# Tuning a nanobody against an archaeal Roadblock/LAMTOR2 protein

The target is a Roadblock/LAMTOR2 domain-containing protein from a Thermoprotei archaeon: MSSRYDQMKETLLKLIKDNPHIDFAEIVSTDGLPIISSIDSPEEESKIAAMAAAISGVAERFATELKKGKIDQVSLFADNGGVIIVSITPEAYLAVTFTAGAKLGLILHDINMTRRKLSEFMS

The starting binder is a 125-residue nanobody: QVQLVETGGGLVQAGGSLRLSCAASGRIEDILVMAWFRQAPGTEREFVALIAGDGRTHYADSVKGRFVISRDNDKNMAYLQMNSLKSEDTAIYYCGAFVLVPSSGGKKGKLKHYWGQGTQVTVSS

Predicted structure:
Amino acid sequence: MSSRYDQMKETLLKLIKDNPHIDFAEIVSTDGLPIISSIDSPEEESKIAAMAAAISGVAERFATELKKGKIDQVSLFADNGGVIIVSITPEAYLAVTFTAGAKLGLILHDINMTRRKLSEFMS
Amino acid sequence: QVQLVETGGGLVQAGGSLRLSCAASGRIEDILVMAWFRQAPGTEREFVALIAGDGRTHYADSVKGRFVISRDNDKNMAYLQMNSLKSEDTAIYYCGAFVLVPSSGGKKGKLKHYWGQGTQVTVSS
Repeated sequence: MSSRYDQMKETLLKLIKDNPHIDFAEIVSTDGLPIISSIDSPEEESKIAAMAAAISGVAERFATELKKGKIDQVSLFADNGGVIIVSITPEAYLAVTFTAGAKLGLILHDINMTRRKLSEFMS
Repeated sequence: QVQLVETGGGLVQAGGSLRLSCAASGRIEDILVMAWFRQAPGTEREFVALIAGDGRTHYADSVKGRFVISRDNDKNMAYLQMNSLKSEDTAIYYCGAFVLVPSSGGKKGKLKHYWGQGTQVTVSS
């Protein structure tokens, strides 16, 4: 029987497999630690985790200051792709990066299905 | 409840080695990550090293090449082998873990973050 860790990693790998434009997917602690990653590149895993937590922390402060409540999603769109960060639990995010040309509606659907499945493992 | 207990701290001369251990006990379904942090007086707590359930490791730049983290999943233990110690490594070392604890329904784990009490490492010149 696979461990819960293995089941969650398989869930991330399926997101990548089903979406050619998705580069990386990672479960990140709110403190910026890489919990589970779709790739084996320690430097990139740590950089993405730290940046995802930093961006989300600033977003939380902004939302709180403007009285908008808890952040559910942060999205960055740039010339050559983007980053989507969604909350899984109060202690963890799913961070996903994608290349230019991604069909955002499709990847967002799959990202949301993935976070729901991960949440079932974690809550 | 889950408890983390660090052991292996102490006084060591610069250039020496020390091995820290962290034991996790209690109701544990799975440990996703075990990590070491450290804090010297007057500083913020600093990430040192992390090991995931599949054996993947991450290190702070300040310890790369000198420290080695490992874990024994069967015993819920993590180890930090600290080599070539410097006076800058003097700190209280804390074990942390992201743990899935069983829920009352018995079907899903609940993610919790636990810290140990810390163990002092002092490197003398």

Numbering runs sequentially along each chain, without an antibody scheme. All structures and binding effects here are computed predictions, not experimental findings.

The target's N-terminal helix presents Arg4, Tyr5 and Lys9 to the binder's CDR1 and CDR2. A hydrophobic patch at target Leu33 and Ile35 meets framework and CDR side chains. Target Asp40 and Glu45 pair with binder Arg56, while CDR3 reaches the target's tail, Met122 and Ser123.

## CDR2, the hydrophobic patch and the first helix

The first trial is L50M+G53P. Binder Leu50 rests against target Leu33, and Gly53 grazes Tyr5. The variant is predicted to bind far less tightly than the start, and no reliable pose emerges. Methionine may fit poorly, or proline may distort CDR2.

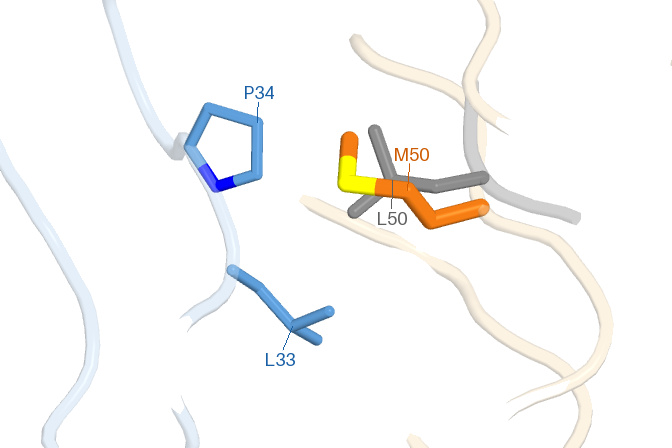
L50M near target Leu33 and Pro34, with the old side chain gray, the new one orange and target residues blue. Here and below, any dashes link polar atoms that lie close in one sampled model; only those that persist from model to model count as bonds in the text.

Next, D54L replaces an aspartate that hydrogen-bonds to target Tyr5 and forms a salt bridge with Lys9. What follows for predicted binding is severe impairment, with no dependable pose. Leucine can make neither bond, which probably explains the loss.

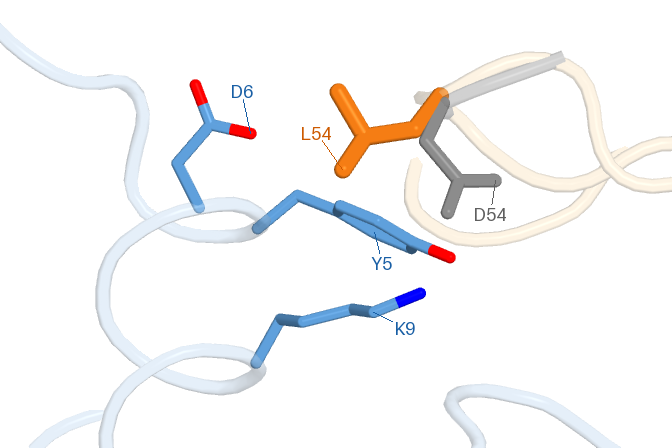
D54L, laid onto the earlier design's pose, near target Tyr5, Asp6 and Lys9.

## The loops around target Arg4 and Tyr5

K108H changes a CDR3 lysine that only brushes target Arg4, Glu120 and Ser123. This form grips less tightly in the model, so the starting design stays. Histidine hydrogen-bonds to Arg4 and lies against Glu120 and Phe121, but added contacts do not explain a decline. Losing positive charge near Glu120 may matter.

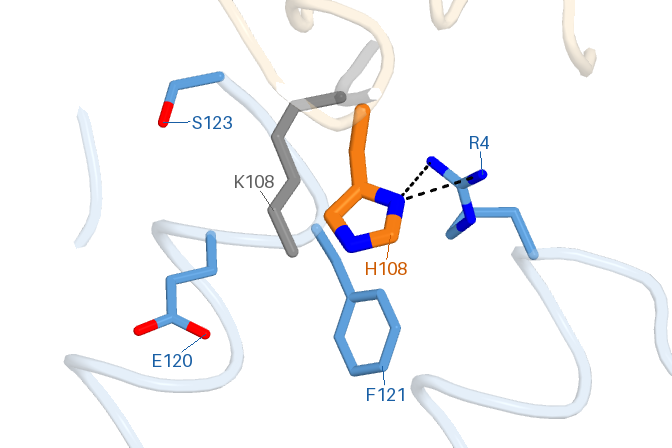
K108H with target Arg4, Glu120, Phe121 and Ser123.

A52S+G53R alters two CDR2 residues: Ala52 leans on target Tyr5, which Gly53 scarcely reaches. Put simply, the pair is predicted to make the binder stick more tightly, and it becomes the best design so far. Ser52 has no steady contact, while Arg53 lies against Tyr5. Binder Val101 and Gly109 gain backbone hydrogen bonds to Arg4, though Asp30 loses its bonds to the helix backbone. Arginine's long side chain plausibly suits the aromatic ring, but neither swap can be credited alone.

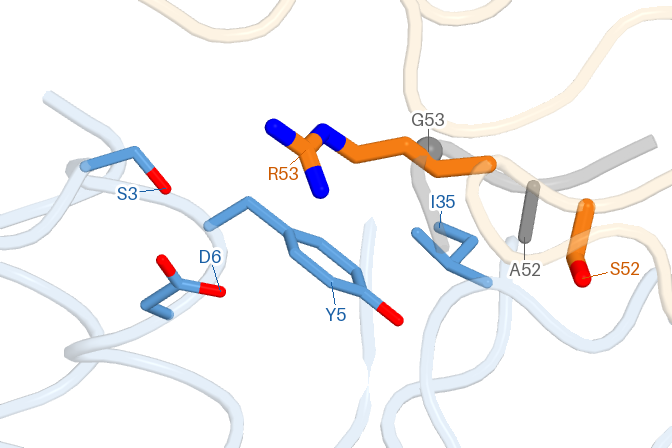
A52S+G53R with target Ser3, Tyr5, Asp6 and Ile35.

In CDR1, D30L replaces an aspartate that now only skims target Tyr5. The computed outcome for binding is a decline from the best design so far. Leu30 settles against Arg4, and the bonds from binder Val101 and Gly109 to that arginine disappear. A greasy side chain probably suits this positively charged helix tip less than an acid does.

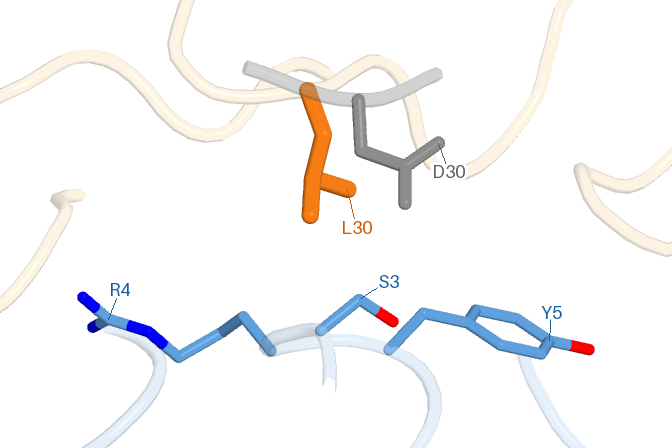
D30L beside target Ser3, Arg4 and Tyr5.

G109P changes the CDR3 glycine whose backbone hydrogen-bonds to target Arg4. The variant is predicted to bind more tightly and is carried forward. Pro109 nestles against Arg4 and forms a backbone hydrogen bond with Ser123, although binder Val101 and Leu111 each lose a backbone bond. Proline may steady a flexible loop while offering its ring as a contact surface.

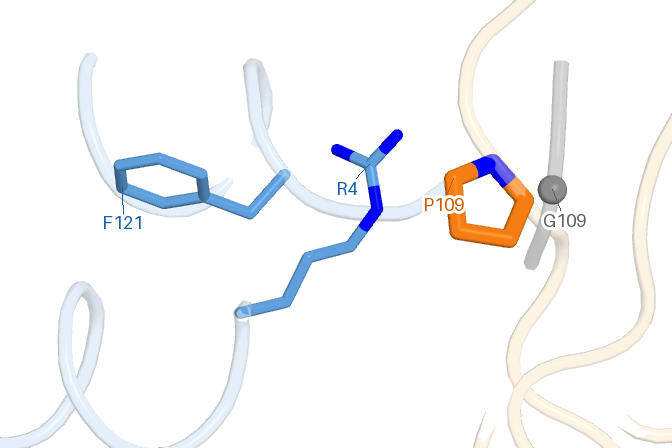
G109P near target Arg4 and Phe121.

## Side chains facing Leu33, Tyr5 and Met122

L50K+R53S replaces binder Leu50, which contacts target Leu33 and Pro34, and Arg53, which covers Tyr5. Predicted binding is badly impaired, and the pose is uncertain. Burying lysine's charge against a hydrophobic patch is probably costly, and serine gives up arginine's reach; either could be responsible.

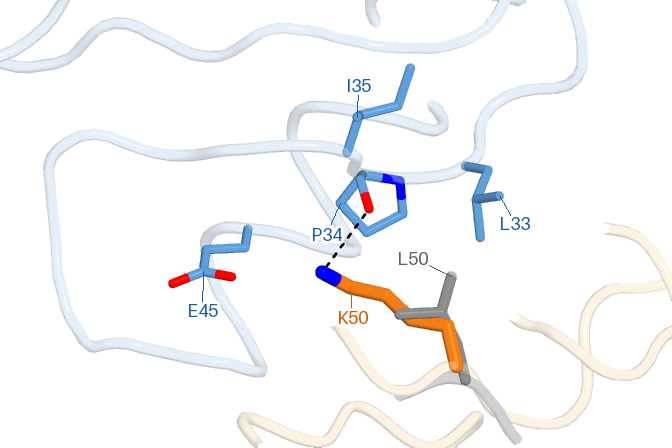
L50K with target Leu33, Pro34, Ile35 and Glu45.

L100I reshapes a CDR3 leucine lying against target Arg4 and Met122. This form is expected to grip about as tightly as the best design so far and is not adopted. Isoleucine keeps both contacts and adds Met8. Binder Asp30 regains its bonds to the helix backbone, while Glu29 and Pro109 lose packing against Arg4. The site seems to accept either hydrophobic shape.

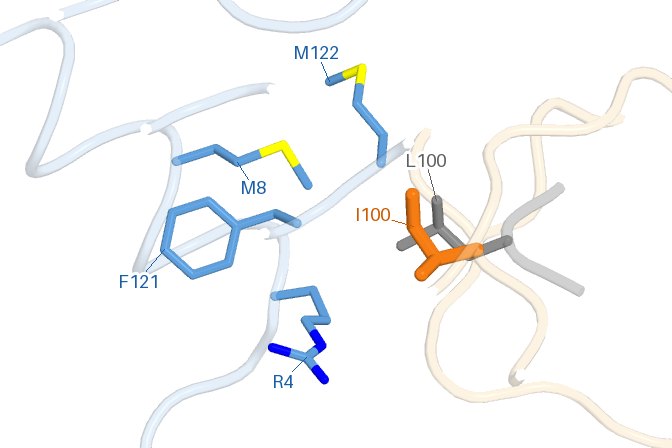
L100I among target Arg4, Met8, Phe121 and Met122.

R53F puts an aromatic ring in place of the arginine on target Tyr5. In the model, the binder sticks far less tightly. Phe53 still meets Tyr5 and also reaches Ser3, so lost contact is not the explanation. Arginine's charge or flexibility may be what counts.

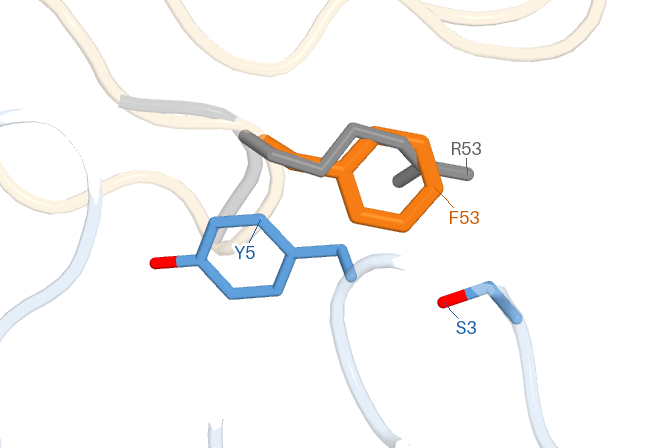
R53F beside target Ser3 and Tyr5.

S52T+K110P changes two peripheral residues: Ser52 lightly touches target Tyr5 and Ile35, and Lys110 brushes Ser123. The predicted result is a decline. Both replacements remain marginal, Thr52 near Pro34 and Glu45, Pro110 near the tail. Binder His58 loses its hydrogen bond to Ser46, and Leu32 loses contact with Met8. Either swap might nudge the loops out of position.

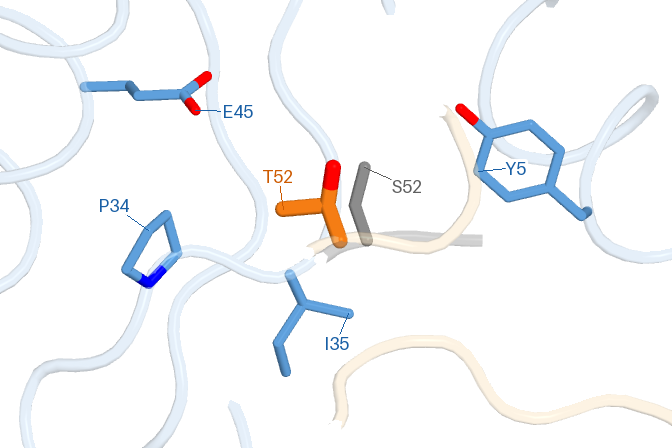
S52T with target Tyr5, Pro34, Ile35 and Glu45.

T57N+L100E replaces Thr57, at the fringe of target Pro42, and Leu100, against Arg4 and Met122. The variant is predicted to bind much less tightly and cannot be placed with confidence. Glutamate might seem a partner for Arg4, but it would also bring charge against the methionines. That is a likely cost, though T57N may contribute.

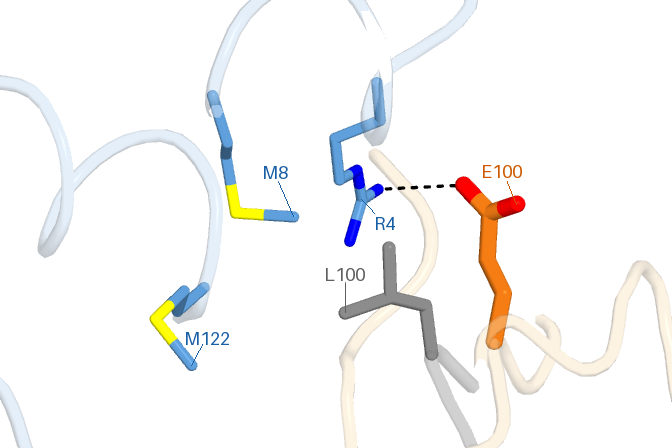
L100E near target Arg4, Met8 and Met122.

L50Q+L100S makes two leucines polar, one facing target Leu33 and Pro34, the other Arg4 and Met122. Modelled binding suffers heavily, and no trustworthy pose is found. Both swaps remove hydrophobic surface, the probable cause, but their shares cannot be separated.

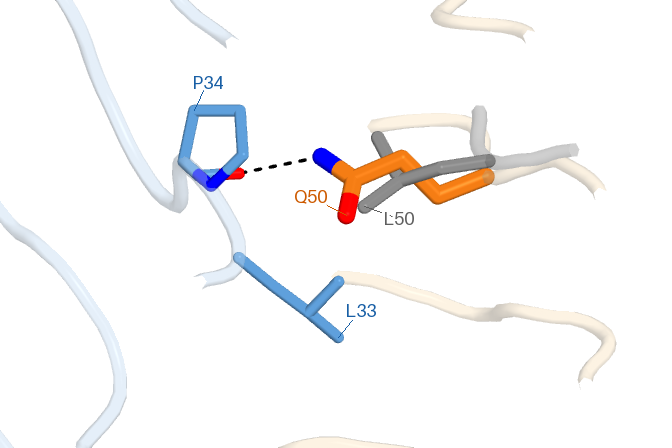
L50Q beside target Leu33 and Pro34.

## The helix face and the neighbouring strands

R53L offers target Tyr5 an aliphatic side chain in place of arginine. This form is predicted to grip less tightly. Leu53 keeps the Tyr5 contact, but binder Leu32 loses packing with Tyr5, Arg56 with Asp40, and Leu100 with Arg4. As with phenylalanine, hydrophobic contact alone seems unable to replace arginine.

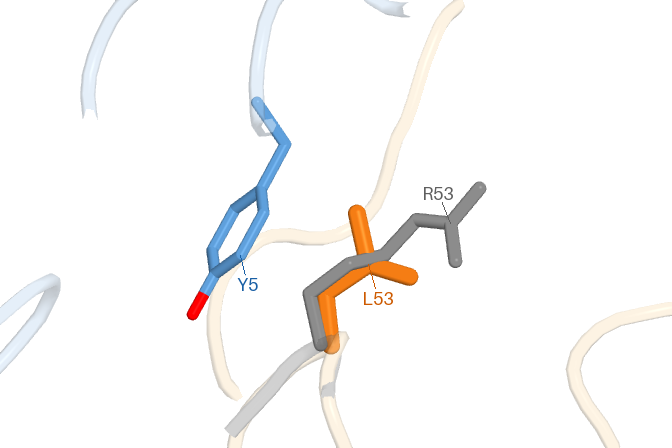
R53L next to target Tyr5.

D54M+F98Q replaces the aspartate bonded to target Tyr5 and Lys9, along with a phenylalanine resting on Ser29 and Ile35. The binder is expected to stick far less tightly, and its placement is unresolved. Losing the acid echoes D54L and may be enough, so the effect of giving up the aromatic ring remains unknown.

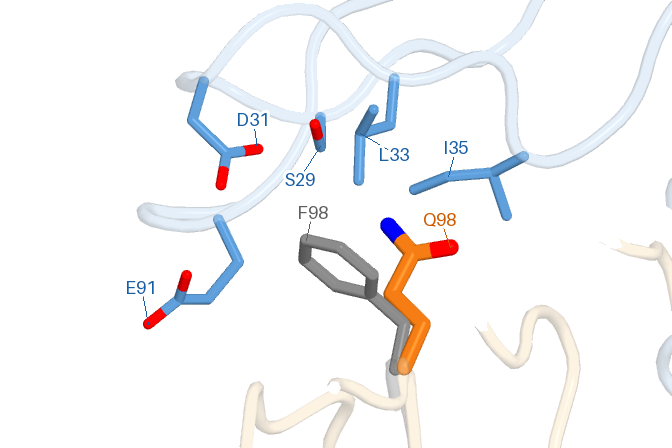
F98Q, laid onto the earlier design's pose, near target Ser29, Asp31, Leu33, Ile35 and Glu91.

D30E lengthens an acid that sits at the edge of target Ser3 and Tyr5. The computed outcome for binding is an improvement, and the swap is kept. Glu30 hydrogen-bonds to Ser3 and to the backbone of Arg4 and Tyr5. Binder Ser52 also gains a hydrogen bond to Tyr5, and Phe98 reaches Leu33. The extra methylene probably lets the carboxylate cap the helix, whose first backbone NH groups need partners.

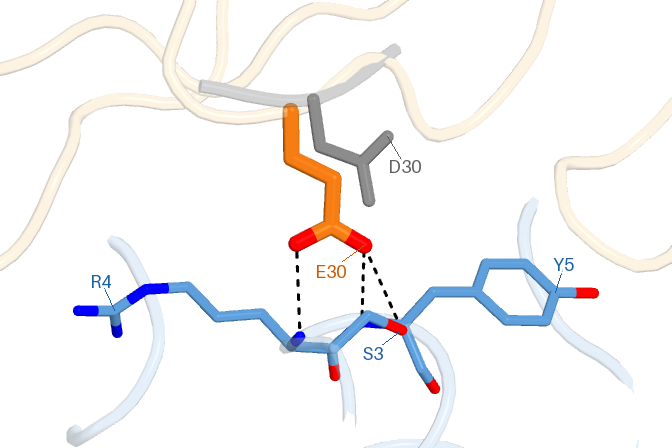
D30E with target Ser3, Arg4 and Tyr5.

## What the target asks of a binder

The best design overall carries D30E+A52S+G53R+G109P. It has a confidently modelled interface and is predicted to bind far better than the start: QVQLVETGGGLVQAGGSLRLSCAASGRIEEILVMAWFRQAPGTEREFVALISRDGRTHYADSVKGRFVISRDNDKNMAYLQMNSLKSEDTAIYYCGAFVLVPSSGGKKPKLKHYWGQGTQVTVSS

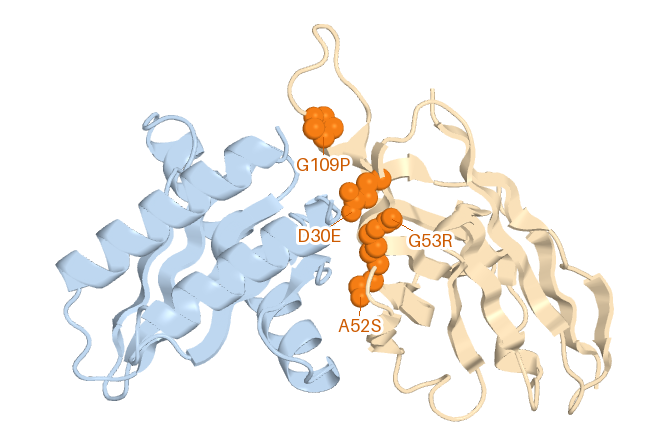
The final complex, with the target pale blue, the binder pale orange and the side chains that differ from the start as orange spheres.

At the target's first helix, the predictions favor acids: binder Glu30 to cap it and Asp54 to engage Tyr5 and Lys9. Beside Tyr5 they favor Arg53, introduced with Ser52, over leucine or phenylalanine. In CDR3 they favor Pro109 against Arg4, lysine over histidine at 108, and leucine or isoleucine at 100.

The modelled hydrophobic core relies on binder Leu32, Val33, Phe37, Phe47, Leu50 and Phe98 covering target Leu33 and Ile35, with Arg56 and His58 bonding to Glu45 nearby. Most of these positions go untested.

The predictions argue against hydrophobic swaps at 30, 53 and 54. They also suggest avoiding polar or charged residues at 50 and 100, though that evidence comes only from paired swaps.